The target was a recombinase family protein from Streptomycetaceae.

Target sequence: MTTRPLAFIYDRHATEDTTVLEMRLKACAKYVSAQGWGFGGWWVDKGDDALTDDRRPAFDILLHTLQATSADHPRVCLVHDFERLSRDDQARRIFTRRILLTGGWGETTRGETTKPGDNKRGLLTTPRAGA

Starting nanobody (VHH), numbered sequentially along the chain: QVQLVESGGGLVQAGGSLRLSCAASGLTFSDYPMGWFRQAPGKEREFVAAITWTGVTIYADSVKGRFTISRDNSKNTQYLQMNSLKPEDTAVYYCAAGKYGFGETSYFIDYWGQGTQVTVSS

A model of the two together, with the target as the first chain:
């Protein structure tokens, strides 16, 4: 019997004003509920840790948690958008690959995924009205 | 040094209520997600509830609708209001906080309190 996926929510936030962070975390929570997924946790890199691609302690712990979670659970790193991983294309690909190496995958609140074969730009065939 | 100190546990009749408190020192709650776990004798610790530093809450299915997590940042304290208690809620309840994150699994929780006993009699 397949257990429901667990969502491990990631974000980063460099400033004192948390209005946008709160909006993104609420969107992630709404997405988890809509998918019927379980809650794996929140991880947020704040301040200076949000500004670099070289040191993301919350992201590193999230990845470790994905690896430590039983393989019987599908495991999802959920972000509002993939720029939460990095605004830099190369760094974003590295972060994405690190997620895949845990056995989990990345997903956005718009349903975009990093699963092999699923994350093609030209494959946005999912009905927007039914998503 | 971070310290989390729980209080408010005790013996209560089924159907009753208790309010647990967790006061922190060495850590500012407004900066960290936190929550509660519990452990019955012979069982692993299990997730009860969590609250983010922005106030978003999540509950285990077994307590949803009966327990409420909250916090008072001015007192550096979080609370667990437990209503409609059942004998199966009997456990040691632990306050917990994460330095970088907090989740349903206990593997990488950074800070733990000493625990407070809650006993629910029939």
């Amino acid at each position: 019997m397949t257990t429901r996926p667990l969502a491990f929510i990631y974000d980063r936030h460099a400033t004192e004003d948390t209005t946008v962070l709160e909006m993104r975390l609420k969107a992630c929570a709404k997405y988890v509920s809509a998918q019927g997924w379980g809650f794996g946790g929140w991880w947020v890199d704040k301040g200076d840790d949000a500004l670099t691609d070289d040191r993301r302690p919350a992201f590193d712990i999230l990845l470790h948690t994905l690896q430590a979670t039983s393989a019987d659970h599908p495991r999802v790193c959920l972000v509002h958008d993939f720029e939460r991983l990095s605004r830099d294309d190369q760094a974003r690909r590295i972060f994405t690959r690190r997620i895949l190496l845990t056995g989990g995958w990345g997903e956005t609140t718009r349903g975009e995924t990093t699963k092999p074969g699923d994350n093609k730009r030209g494959l946005l065939t999912t009905p927007r009205a039914g998503a | 040094q971070v310290q989390l100190v729980e209080s408010g546990g005790g013996l209560v009749q089924a159907g009753g209520s208790l309010r647990l408190s967790c006061a922190a020192s060495g850590l500012t709650f407004s900066d960290y997600p936190m929550g509660w776990f519990r452990q019955a004798p012979g069982k692993e610790r299990e997730f009860v509830a969590a609250i983010t530093w922005t106030g978003v809450t999540i509950y285990a299915d077994s307590v949803k609708g009966r327990f409420t997590i909250s916090r008072d940042n001015s007192k550096n304290t979080q609370y667990l209001q437990m209503n409609s208690l059942k004998p199966e809620d009997t456990a040691v309840y632990y306050c917990a906080a994460g330095k970088y994150g907090f989740g349903e699994t206990s593997y990488f929780i950074d800070y733990w309190g000493q625990g407070t006993q809650v006993t629910v009699s029939s």

Every structure and outcome that follows was computed, not measured in an assay.

## Variant 1: A50→M

We begin with A50→M, in the binder's CDR2, and predicted binding dropped. In the starting design, our first baseline, this alanine rested against W42, on a strand of the target. With methionine, the nanobody could no longer be placed on the target with confidence. Perhaps the space beside the tryptophan suited a methyl group and nothing much longer. The alanine stayed.

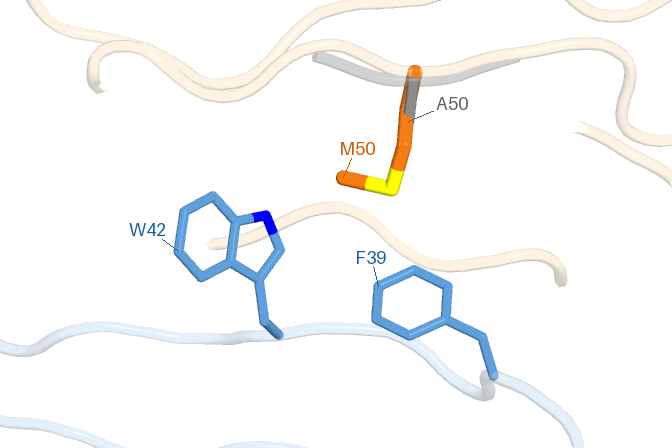
A50→M near target F39 and W42, with the old side chain in gray, the new one in orange and target residues in blue. The close-ups each come from a single predicted structure, whose polar contacts are dashed; a bond that most other predictions lack is treated as absent in the text.

## Variant 2: F102→D

For F102→D, in CDR3, the computed change in binding was a decrease. The phenylalanine had made a backbone-to-backbone hydrogen bond with target W42, and the aspartate variant had no reliable bound arrangement. Aspartate has the same backbone atoms, so the side chain evidently mattered too, possibly by helping the loop hold its shape. F102 was retained.

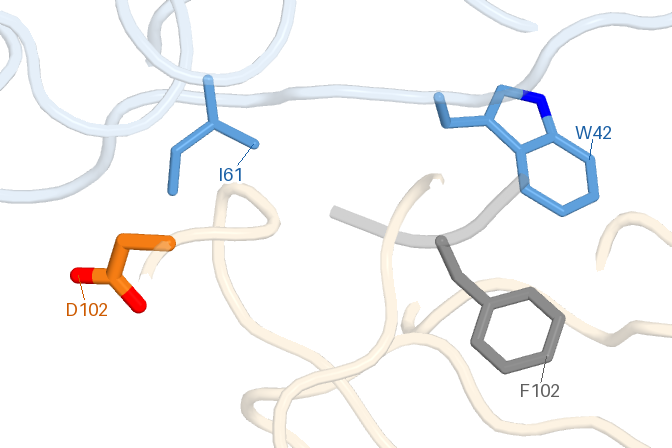
F102→D with target W42 and I61, the variant laid onto the earlier design's pose.

## Variant 3: G103→N

Now consider G103→N, one step along CDR3, which worsened predicted binding. The glycine had only grazed target F39, G40, G41 and W43. Asparagine settled against target W43, and binder V56 picked up target L25, so the new contacts did not explain the decline. Glycine can adopt backbone angles that strain other residues, and the loop may have depended on that freedom. The baseline did not change.

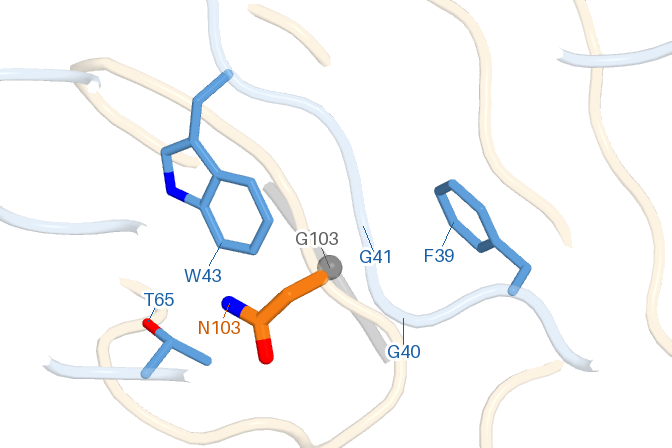
G103→N among target F39, G40, G41, W43 and T65.

## Variant 4: T52→Y

Against the baseline, T52→Y was predicted to give a poorer binder. This CDR2 threonine, like binder A50, had leaned on target W42. Two aromatic rings can stack well, but only if there is room for them, and the tyrosine variant found no dependable position on the target. Crowding was a plausible cause, and the mutation was dropped.

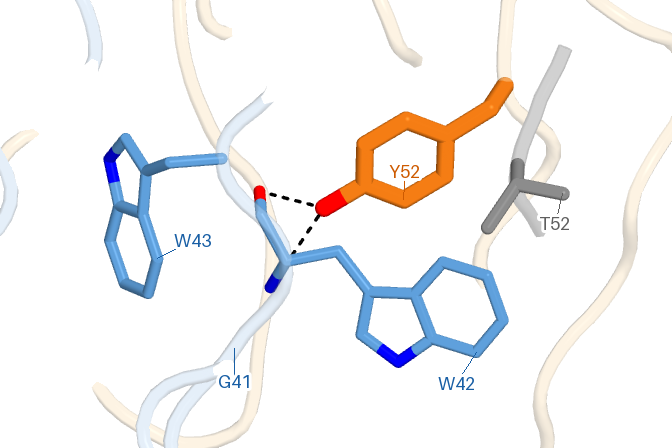
T52→Y beside target G41, W42 and W43.

## Variant 5: E104→V

E104→V, in CDR3, made predicted binding much stronger. The glutamate had lain against F39 and G40, in a loop of the target, and its backbone had hydrogen-bonded to the backbone of G40. Valine did all the same things.

With the partners unchanged, we have to infer the reason from chemistry. A phenylalanine and a glycine offer a carboxylate little in return for the water it gives up, whereas valine is at home on a nonpolar surface. Its branched side chain also favors an extended backbone, which may have supported the hydrogen bond. This variant became the baseline.

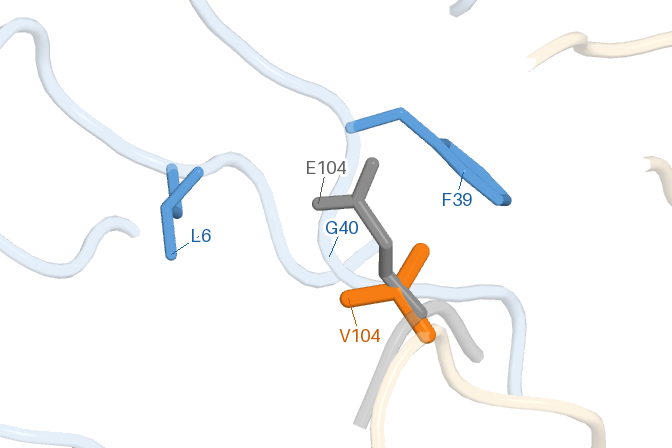
E104→V with target L6, F39 and G40.

## Variant 6: Y100→M

With Y100→M, also in CDR3, modelled binding fell. The tyrosine had done two jobs: its backbone bonded to the backbone of target V44, and it packed against the target's helical residues P57, A58 and I61. Methionine preserved the hydrogen bond and still reached P57 and A58, but it lost I61. A slender, flexible chain probably covered this patch less well than a broad ring, so the tyrosine remained.

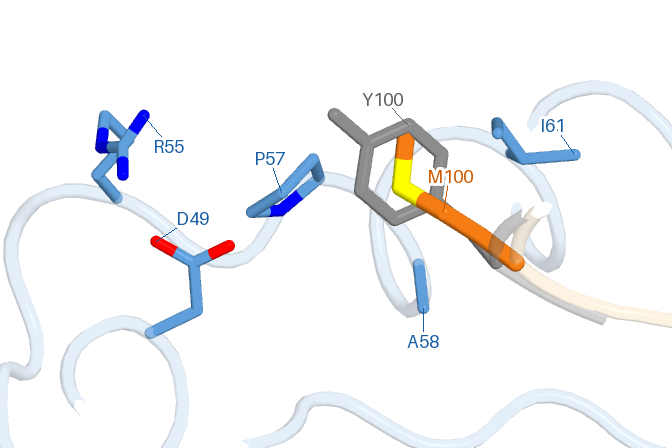
Y100→M near target D49, R55, P57, A58 and I61.

## Variant 7: G101→L

The predicted effect of G101→L was a large decrease in binding. This CDR3 glycine had just brushed target W42 and W43, and with leucine in its place no convincing complex emerged. Notice that it sat between binder Y100 and F102, both hydrogen-bonded to the target's backbone. Its light contact may have marked a close approach with little tolerance for a side chain. The baseline kept its glycine.

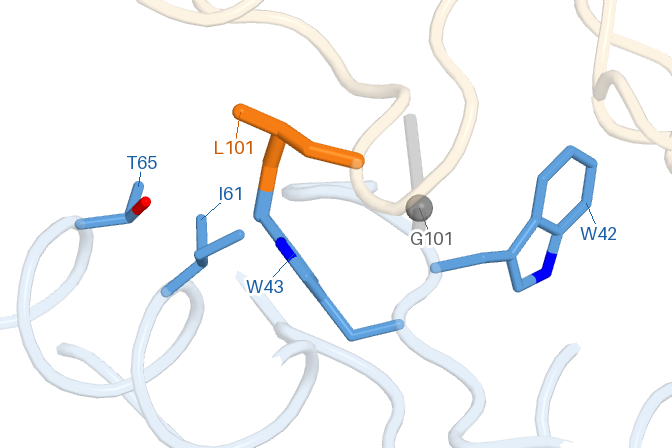
G101→L with target W42, W43, I61 and T65.

## Variant 8: F102→S

Next take F102→S, which was computed to weaken binding. Where phenylalanine had held a backbone hydrogen bond to target W42, serine only skimmed target F39, G41 and W42. The backbone bonds on either side went too, from binder Y100 to target V44 and from binder V104 to target G40.

Binder I58 gained target A29, and binder V104 gained target L6, but these did not make up the difference. As aspartate had hinted, the phenylalanine seemed to help keep this whole stretch of CDR3 aligned. Serine was not carried forward.

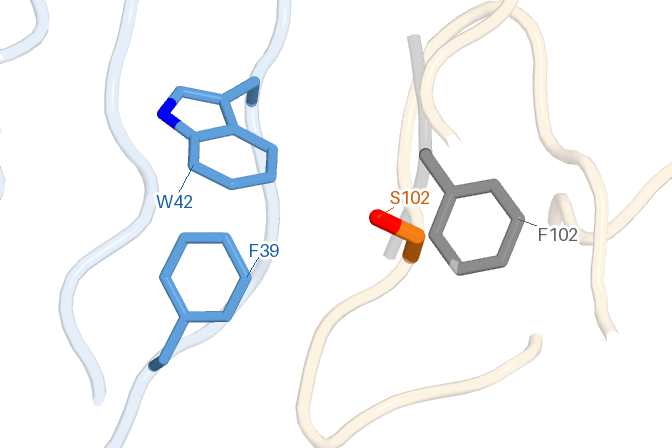
F102→S beside target F39 and W42.

## Variant 9: I58→Q

Compared with the baseline, I58→Q yielded a better predicted binder. The CDR2 isoleucine had packed against target F39 and W42, and glutamine met the same residues, so the contacts alone did not account for the gain. Glutamine can lay its methylene groups along an aromatic ring while leaving its amide in water, which might have suited a partly exposed site. The baseline now carried E104→V + I58→Q.

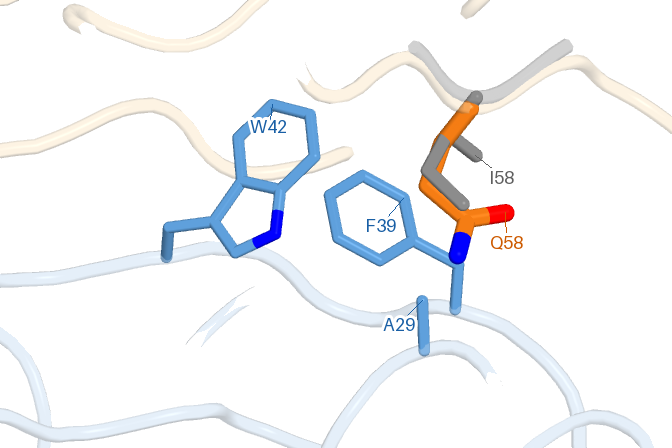
I58→Q with target A29, F39 and W42.

## Variant 10: T52→N

On trying T52→N, we saw predicted binding rise. In the baseline, the threonine had touched both L25 and W42 of the target. Asparagine kept W42 and let go of L25. Nearby, binder V56 lost target K26, while binder W53 gained target W43.

CDR2 may thus have traded some contact with the target's helix for a closer fit to its strand. Set beside the earlier tyrosine, this suggested that position 52 accommodated a compact polar side chain more readily than a large ring. The mutation joined the baseline.

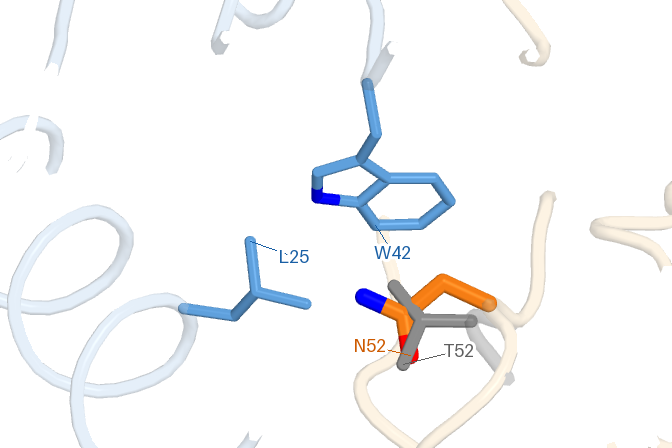
T52→N next to target L25 and W42.

## Variant 11: G103→I

G103→I made modelled binding far weaker. The glycine had been in faint contact with target G40, G41 and W43, and the isoleucine variant could not be positioned with any certainty. Isoleucine is bulky close to the backbone and restricts its angles. Since asparagine had also fared poorly, the likeliest reading was that this spot needed glycine's small size or flexibility, and glycine stayed.

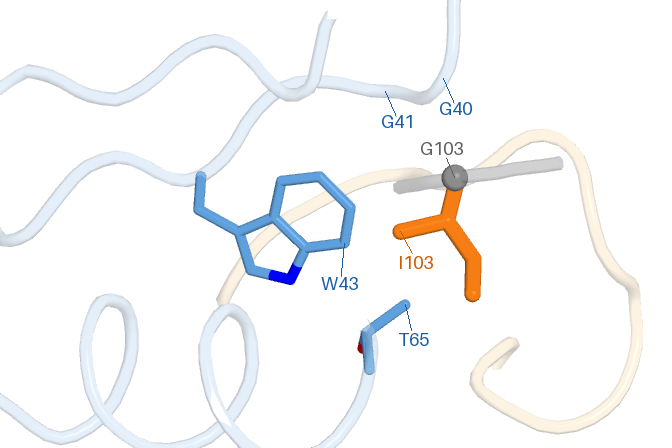
G103→I among target G40, G41, W43 and T65.

## Variant 12: F102→R

For F102→R, the prediction was a steep decrease in binding. The nanobody shifted on the target, and in place of the backbone bond to target W42, arginine made only glancing contact with target D49 and P57. Binder Y100 lost its hydrogen bond to target V44, and binder W53 came off target W42 and W43. In the new arrangement, binder P33 met target W42, and binder V56 met target E22 and L25.

Acidic, small polar and basic replacements had now all fallen short, which suggested that the loop relied on a hydrophobic or aromatic residue here. The baseline stood.

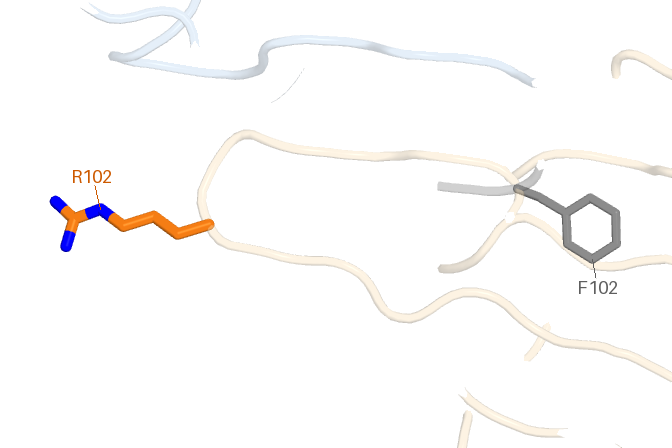
F102→R with the old binder laid onto the new pose, where no target residue is close enough to be drawn.

## Variant 13: Y100→P

Consider Y100→P, which sharply worsened computed binding. Tyrosine's backbone bond to target V44 and its packing on target P57, A58 and I61 all disappeared, leaving proline without a consistent partner. The nanobody shifted: binder W53 left target W42 and W43, binder V104 left target F39, and binder V56 came to rest on target E22, L25 and K26.

Proline has no backbone NH to donate, and its ring constrains the chain. It probably disrupted the backbone pairing that methionine had preserved, which would explain the larger penalty. Y100 was kept.

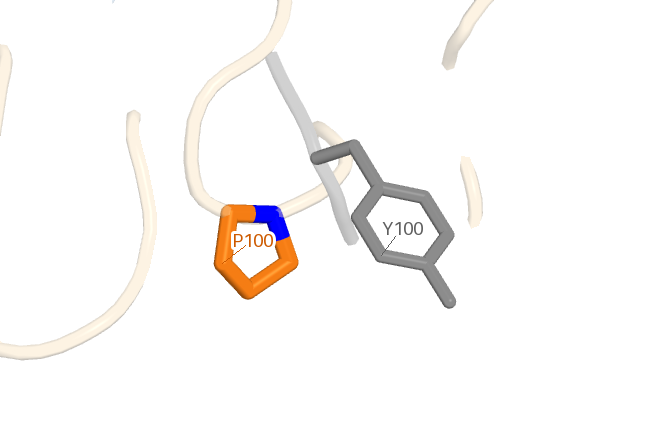
Y100→P with the old binder laid onto the new pose and no target residue near enough to be drawn.

## Variant 14: G101→S

Relative to the baseline, G101→S was predicted to leave a much poorer binder. Glycine had scarcely touched target W42 and W43, whereas serine both packed against W43 and hydrogen-bonded to it. Binder V56 also gained target K26. However, binder W53 lost target W43, and F108, in the binder's CDR3, lost the target's helical residue A68. Even this small side chain may have disturbed the fit of both loops, at a cost that a new hydrogen bond could not repay. It was set aside.

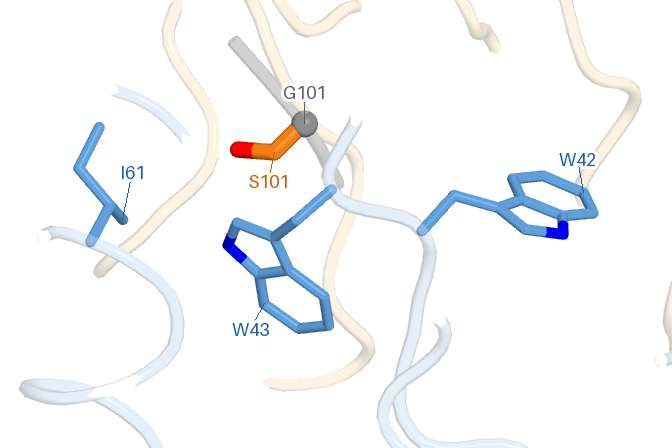
G101→S with target W42, W43 and I61.

## Variant 15: G101→Y

G101→Y made predicted binding much weaker. Tyrosine replaced glycine's light touch on target W42 and W43 with packing against W43. The wider changes matched those seen with serine: binder V56 gained target K26, binder W53 lost target W43, and binder F108 lost target A68. Leucine, serine and tyrosine differ widely in size and polarity, so the problem was probably having a side chain here at all. The glycine remained.

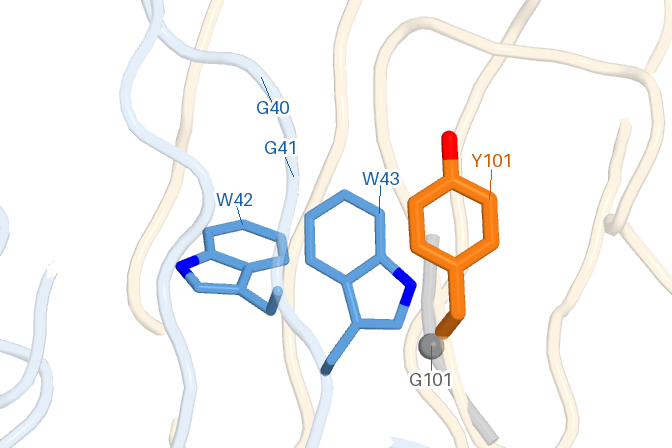
G101→Y near target G40, G41, W42 and W43.

## The final design

The best design overall was E104→V + I58→Q + T52→N. It was predicted to bind far better than the starting nanobody, and its interface was modelled with confidence.

Final sequence: QVQLVESGGGLVQAGGSLRLSCAASGLTFSDYPMGWFRQAPGKEREFVAAINWTGVTQYADSVKGRFTISRDNSKNTQYLQMNSLKPEDTAVYYCAAGKYGFGVTSYFIDYWGQGTQVTVSS

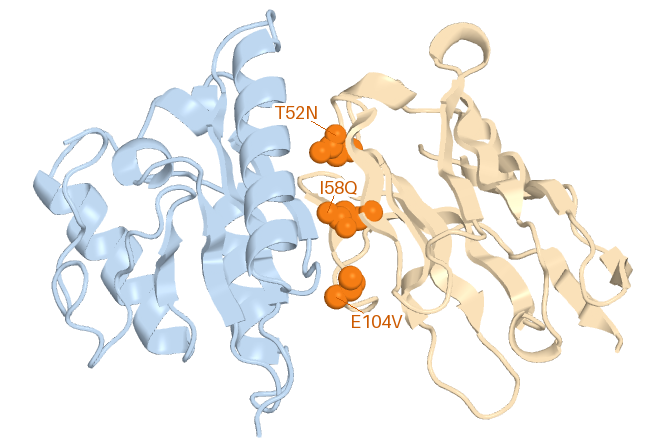
The whole final complex, with the target in pale blue, the binder in pale orange and the side chains that differ from the start as orange spheres.

## What this target wants from a binder

The predictions favored a CDR3 that paired backbone to backbone with the target's strand and adjoining loop: binder Y100 with target V44, binder F102 with target W42, and binder V104 with target G40. That meant aromatic residues at binder positions 100 and 102, glycines at 101 and 103, and a small hydrophobic side chain rather than an acid at 104. On the target's helical patch, binder Y100 covered P57, A58 and I61, while binder F108 covered I61, H64, T65 and A68.

CDR2 gathered around target W42, where the predictions favored alanine at binder position 50, asparagine at 52 and glutamine at 58. Binder W53 spanned target W42, W43, V44 and K46, binder T54 met target E22, and binder F47 rested on target F39. In the framework, D61 formed a salt bridge with target R4, although binder K64 put a like charge nearby. These supporting residues, like F108, were never varied, so their ideal side chains remained untested.

The predictions argued against bulk at binder positions 50 and 52, methionine or proline at 100, polar or charged residues at 102, and filling the apparent gaps at 101 and 103. They favored keeping CDR3's backbone aligned with the target over adding contacts for their own sake.